Fitting a nanobody to a tail assembly chaperone

A surface that mixes hydrocarbon with charge poses a chemical problem: a binder gains by covering nonpolar atoms, but pays for stripping water from polar groups unless it supplies them with new partners. The site on this target, a tail assembly chaperone from Alcaligenaceae, was such a surface, with aliphatic, aromatic, acidic and basic residues spread over helices and a neighbouring loop.

Target sequence: MAFIPAKRPIVAFPISVSVYTEDGSTVELSFTAQYRRAQRQELTDLNDGAVNHGLRSMGREPIEREDGKPIPAWPYDSDDAFLVDRMVGWSGVQNASGGEKPFSKEALAEVLSDYPELVPALFRGFFKAHEGAREKN

Starting nanobody (VHH): DVQLVESGGGVVQPGGSLRLSCVASGYTYSFNEMGWYRQAPGKEREKVAHIYFTDKEEYADSAKGRFTISRDESKNTVYLQMNSLRPEDTAAYYCRANNYDLKEDYWGQGTLVTVSS

A model of the two together, with the target as the first chain:
């Protein structure tokens, strides 16, 4: 079968996070997050920048590139700001009536405010979405 | 109570291979970073390899081309495959893991690697 290249502007990754209810039991939040695909150089810059942002938060020395080229400063004021910039959609998020909750940056910001537990999973999901698919048993 | 437990150390001849494992217990989410450090007698502890939450790998110059870090997220485990071992690789090897949001920094108890003829 011939390989016919096409543009791939969106990447996606399944999200699953457990949260506590008001009575201390847990529920699993599951949905698929969709992100604007980063091209190779942008993805490399975002990856290195995110690592150095995390290292600086721990008071540790940043990583350096072997070729000596600078790693761009992390441009986001918060992890939420990164997600609002990069996410373009979701599926499997429902409104109270059981229908699909439409994606918007405003809806995302509200969800992140109400479910901060999602932020680390969504942040990681961006990078995971750019990896090759893994074989399943 | 988070614990990091290393295993897989031992005595090998030069040119040999070992695979170290580090299992994290008491933790329900992924670390932002896991890695390996080593300390030879009379020397300061030094970085060997790190793997980050973005799956980026970083190696010390002494490890490049010979050691490979990897992880199995489903088992909360990080590995260090050490090939072409040399006498100067003799050290106690320690696992380290960090959660950046919680400002947590964990160390294992170490596993001994001895490379001698």
């Amino acid at each position: 079968m011939a390989f016919i290249p096409a543009k791939r502007p969106i990447v996606a990754f399944p999200i699953s996070v457990s949260v506590y209810t008001e009575d201390g039991s847990t529920v699993e939040l599951s949905f698929t997050a969709q992100y604007r695909r980063a091209q190779r150089q942008e993805l490399t810059d975002l990856n290195d920048g995110a690592v150095n942002h995390g290292l600086r938060s721990m008071g540790r020395e940043p990583i350096e590139r072997e070729d000596g080229k600078p790693i761009p400063a992390w441009p986001y004021d918060s992890d939420d700001a990164f997600l609002v910039d990069r996410m373009v959609g979701w599926s499997g998020v429902q409104n109270a009536s059981g229908g699909e909750k439409p994606f918007s940056k405003e809806a995302l910001a509200e969800v992140l405010s109400d479910y901060p537990e999602l932020v680390p999973a969504l942040f990681r999901g961006f990078f995971k979405a750019h990896e090759g698919a893994r074989e399943k048993n | 109570d988070v614990q990091l437990v290393e295993s897989g150390g031992g005595v090998v001849q030069p040119g040999g291979s070992l695979r170290l494992s580090c299992v994290a217990s008491g933790y329900t989410y992924s670390f932002n970073e896991m890695g390996w450090y080593r300390q030879a007698p009379g020397k300061e502890r030094e970085k060997v390899a790190h793997i980050y939450f973005t799956d980026k790998e970083e190696y010390a110059d002494s490890a490049k081309g010979r050691f490979t870090i990897s992880r199995d997220e489903s088992k909360n485990t990080v590995y260090l495959q050490m090939n072409s071992l040399r006498p100067e690789d003799t050290a106690a090897y320690y696992c380290r893991a960090n959660n950046y949001d919680l400002k947590e920094d964990y160390w294992g108890q170490g596993t001994l690697v001895t490379v001698s003829s």

The structures and binding effects described here, however plausible, were computed and never measured. Residues are numbered sequentially along each chain, not by an antibody scheme. Every mutation was in the binder, and each mutant was built on and compared with the reference, the best design up to that point.

1. E33→L replaced a CDR1 glutamate that formed a salt bridge with target R60. Predicted affinity fell, and the starting design remained the reference. The mutant could not be placed reliably on the target, so its contacts were unknown. Leucine offers arginine neither a charge nor a hydrogen bond, which probably accounted for the loss.

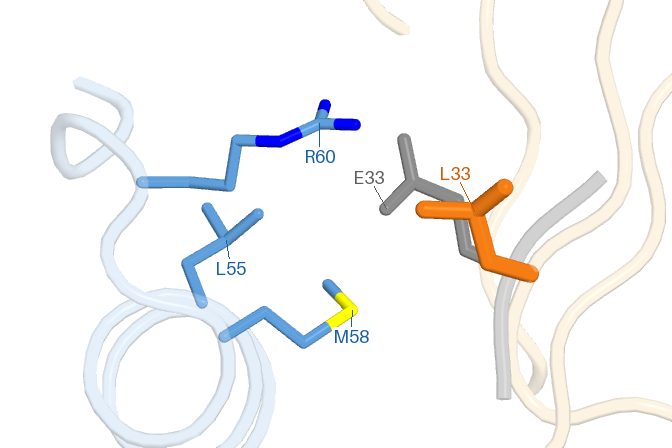
E33→L, with the old side chain in gray, the new one in orange, and target L55, M58 and R60 in blue. In every panel, a dashed line is a polar contact in that particular model; the text follows the consensus of the predictions, so the two can differ.

2. D105→P altered a CDR3 aspartate that only grazed target M58. The mutation was predicted to be tolerated, without gain, and was not kept. Proline made no lasting contact. Binder N98 lost its contacts with target M58 and R60, while binder D101 no longer sat near the like-charged target D79, so losses and relief may have cancelled.

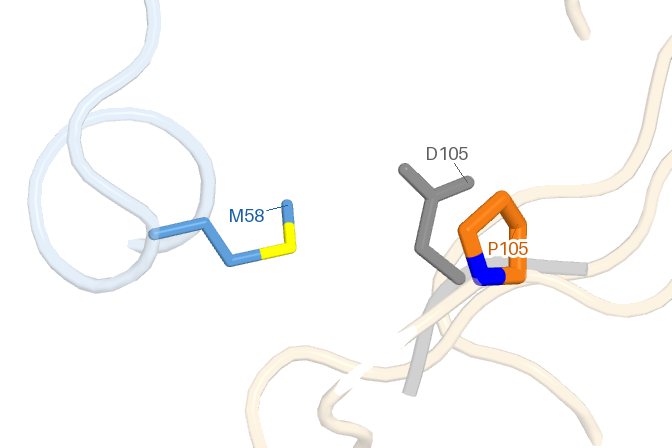
D105→P beside target M58.

3. D101→R reversed the charge of a CDR3 aspartate lying near target D79. Predicted affinity rose, and this mutant became the reference. The arginine formed a salt bridge with target D79 and rested against target P120. Turning a repulsion into an attraction was the likely benefit.

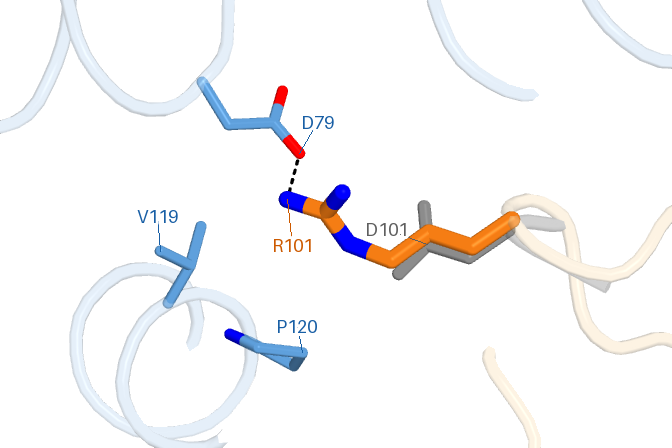
D101→R with target D79, V119 and P120.

4. K56→D reversed the charge of a CDR2 lysine that paired with target D48 and lay against target I63. This was predicted to be damaging and was dropped. The aspartate kept neither interaction and put a negative charge beside target D48, presumably repelling it. Hydrogen bonds from binder T54 to target N47 and from binder K103 to the backbone of target S57 also disappeared.

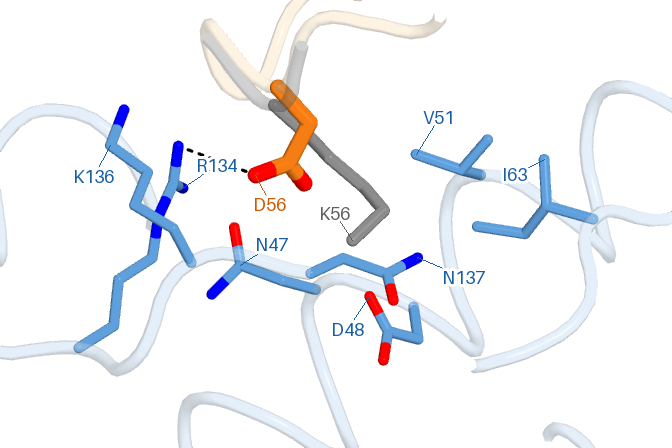
K56→D among target residues including N47, D48, V51 and I63.

5. Y100→S exchanged a CDR3 tyrosine that covered target G54 and M58. Predicted affinity fell steeply, leaving the reference unchanged. Serine still touched these residues, but binder N98 lost its hydrogen bond to target R60. A helical glycine leaves a shallow hollow that a ring can fill, and serine probably buried far less of it.

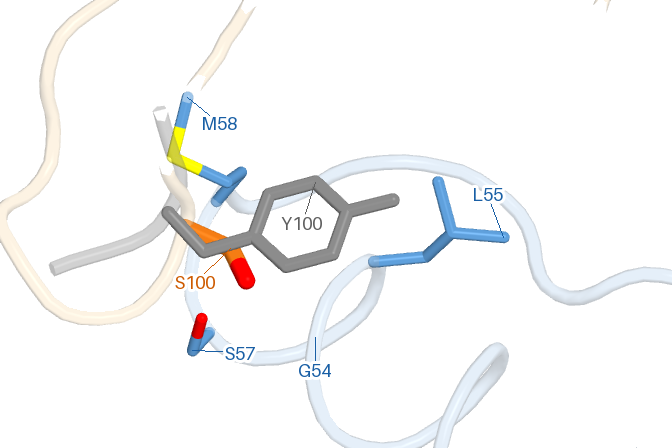
Y100→S against target G54, L55, S57 and M58.

6. Y52→V changed a CDR2 tyrosine resting on target V51. The mutation was predicted to be strongly damaging and was discarded. Valine retained that contact, and binder Y100 reached target L55, but binder K47 came near the like-charged target R60 and binder K103 lost its hydrogen bond. Being nonpolar was apparently insufficient without the breadth of the ring.

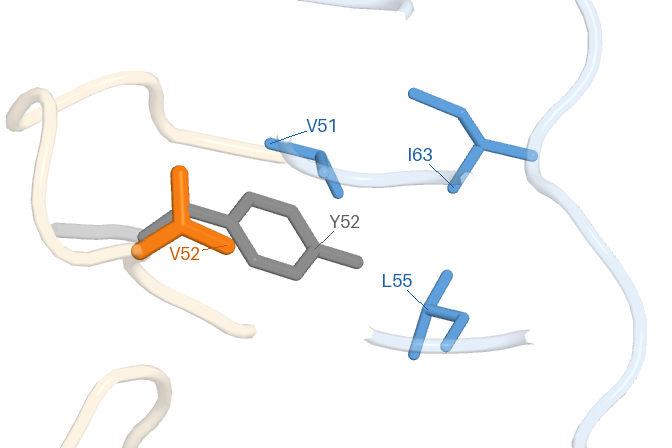
Y52→V with target V51, L55 and I63.

7. E33→W put an indole in place of the carboxylate paired with target R60. A large fall in predicted affinity followed, and the glutamate stayed. No trustworthy binding arrangement emerged for this mutant. Tryptophan has no side-chain oxygen to accept a hydrogen bond from arginine, and its bulk may have been a further obstacle.

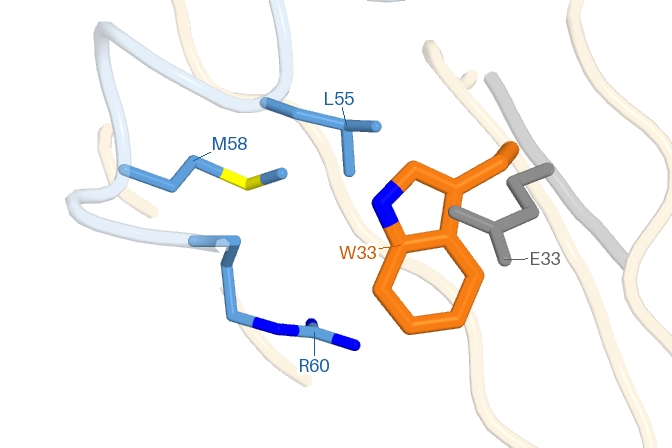
E33→W near target L55, M58 and R60.

8. N98→H replaced a CDR3 asparagine that touched target M58 and hydrogen-bonded to target R60. The change was predicted to be damaging, so the reference stood. Histidine kept the methionine contact but not the hydrogen bond, and binder K103 let go of the target S57 backbone. The ring probably could not reproduce the amide's geometry.

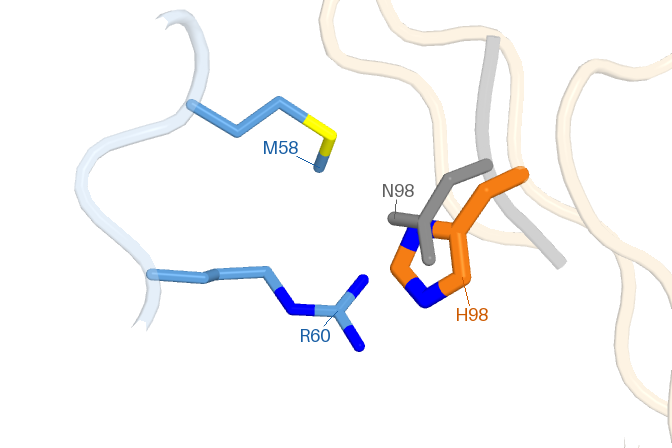
N98→H beside target M58 and R60.

9. T54→N altered a CDR2 threonine that hydrogen-bonded to target N47 and nestled against it and target F127. Predicted affinity fell, and the mutant was set aside. Asparagine bonded to both the side chain and backbone of target N47 but lost target F127, suggesting that extra polar bonding did not repay the missing nonpolar contact. Among other shifts, binder R101 switched from target D79 to D80.

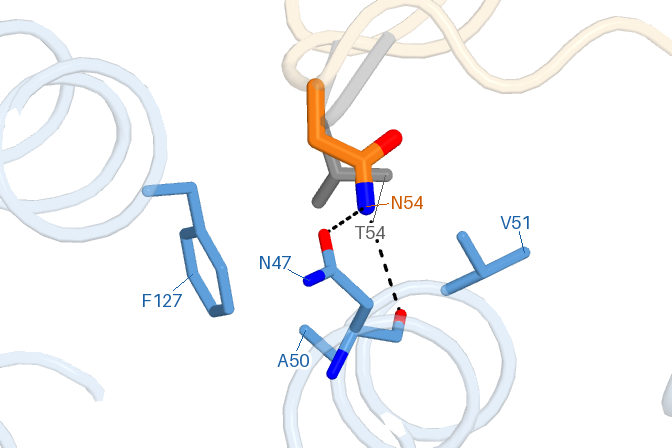
T54→N with target N47, A50, V51 and F127.

10. K56→R substituted another base for the lysine that engaged target D48 and I63. Predicted affinity was essentially unchanged, and lysine was retained. Arginine preserved these interactions and added a hydrogen bond to the backbone of target E64. Losses elsewhere, including the salt bridge from binder D55 to target K128, may have offset that gain. Together with mutant 4, this suggested that the position needed a long, positive side chain.

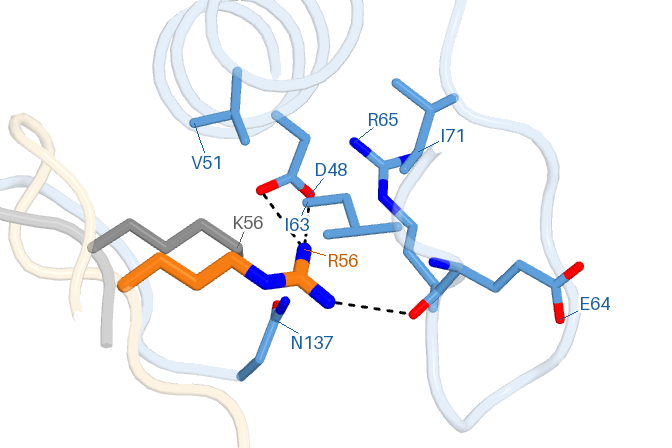
K56→R among target residues including D48, V51, I63 and E64.

11. E33→Y placed a phenol where glutamate paired with target R60. It was predicted to be tolerated, though no better, and was not carried forward. Tyrosine hydrogen-bonded to target R60 and leaned on target M58, while binder N98 and K103 lost their hydrogen bonds. Unlike leucine and tryptophan, it offered the arginine a side-chain oxygen, so a polar partner seemed to matter more than a full charge.

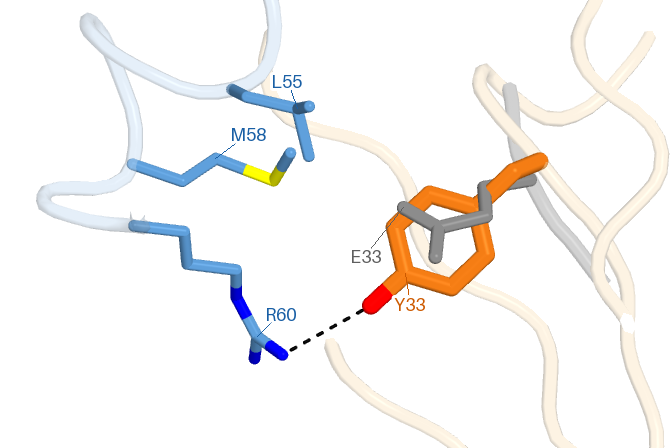
E33→Y with target L55, M58 and R60.

12. Y100→W enlarged the CDR3 ring lying over target G54 and M58. The mutation was predicted to be advantageous and joined R101 in a new reference. Tryptophan held the old contacts and extended to target V51 and L55. The order serine, tyrosine, tryptophan was consistent with a reward for burying more of this helix face.

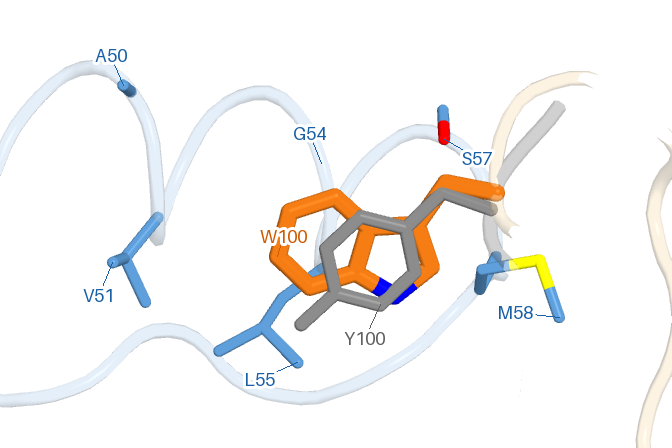
Y100→W against target residues including V51, G54, L55 and M58.

13. Y52→T replaced the tyrosine that now touched target V51 and L55. Predicted affinity fell sharply, and the reference was kept. Threonine found no stable contact, and the binder shifted on the target, breaking the links from binder E33 to target R60 and from binder T54 to target N47. As with valine, a small branched residue seemed unable to provide the ring's support.

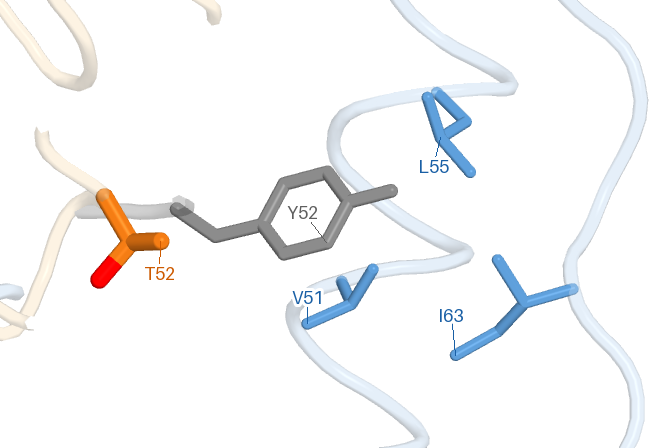
Y52→T near target V51, L55 and I63.

14. D55→G and E58→D were made together in CDR2. Binder D55 had paired with target K128 while lying near the like-charged target E131, and binder E58 had rested on target I63. Predicted affinity rose, and both mutations entered the reference. Glycine only brushed target E131, the new aspartate scarcely reached target I63, and binder T54 gained contact with target V51. Binder R71 no longer sat near the like-charged target R124, though binder N98 lost target M58. Reduced repulsion or a more adaptable loop may have helped, but neither mutation was tested alone, so neither could be given the credit.

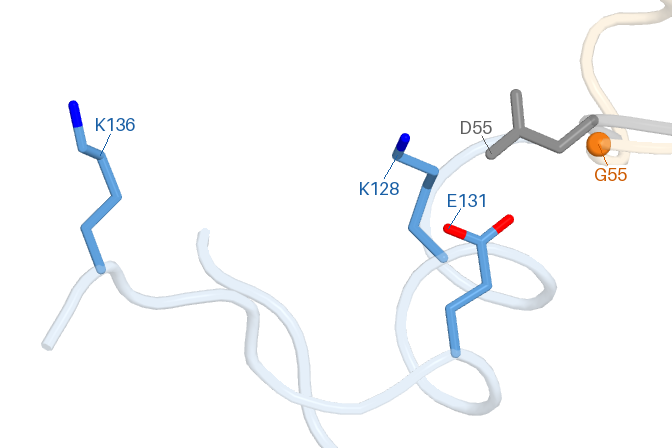
D55→G with target K128, E131 and K136.

15. T54→L changed the threonine that now fitted against target N47, V51 and F127, bonding to that asparagine through both backbone and hydroxyl. The mutation was predicted to be severely damaging and was rejected. Leucine kept the backbone bond and still touched target N47 and F127, but lost the side-chain bond and target V51. Read with mutant 9, this implied a niche suited to a compact residue with both polar and nonpolar parts.

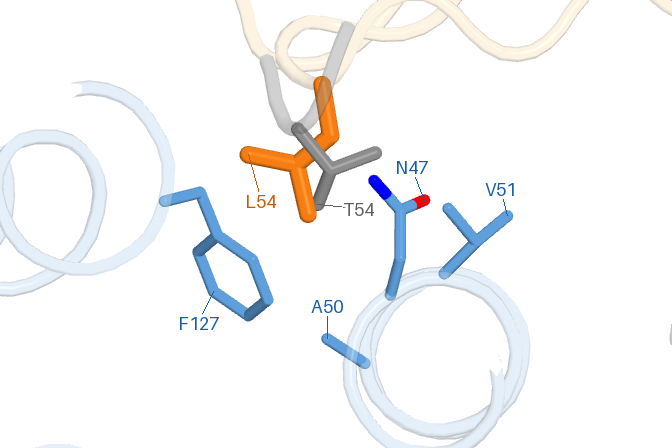
T54→L beside target N47, A50, V51 and F127.

The best design overall was mutant 14, carrying D55→G, E58→D, Y100→W and D101→R. Its predicted binding was far better than that of the starting nanobody, and its interface was modelled with confidence.

Final sequence: DVQLVESGGGVVQPGGSLRLSCVASGYTYSFNEMGWYRQAPGKEREKVAHIYFTGKEDYADSAKGRFTISRDESKNTVYLQMNSLRPEDTAAYYCRANNWRLKEDYWGQGTLVTVSS

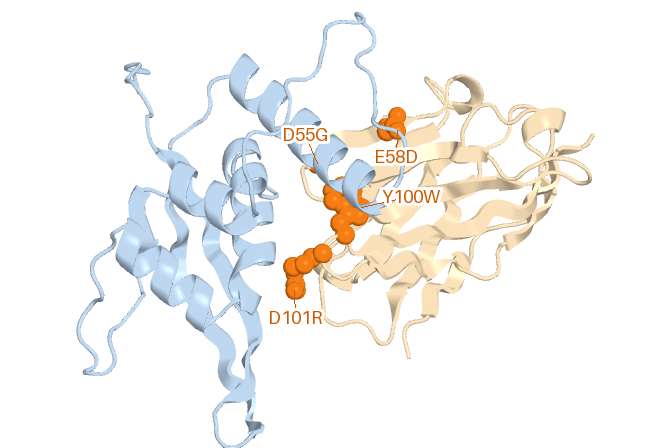
The whole final complex, with the target in pale blue, the binder in pale orange, and side chains that differ from the start as orange spheres.

The predictions favored an aromatic core with well-matched polar groups around it. That core was binder W100, spread over target V51, G54, L55 and M58, and binder Y52 on target V51. Binder F53, never varied, covered target F123, R124 and F127. At binder position 54, threonine was preferred, apparently because it served both target N47 and the nonpolar surface nearby.

Around the core, the predictions favored glutamate or tyrosine at binder position 33, facing target R60, and lysine or arginine at 56, facing target D48. Asparagine was preferred to histidine at 98, and G55 with D58 was favored as a pair. Arginine was preferred to aspartate at 101, although its salt bridge to target D79 was not among the final design's main contacts. Binder S30, K64 and K103 made polar links to target R124, E66 and the S57 backbone, respectively, but were not tested. The changes to avoid, by these predictions, were small residues at binder positions 52 and 100, leucine or asparagine at 54, an acid at 56, and side chains at 33 unable to accept a hydrogen bond from target R60.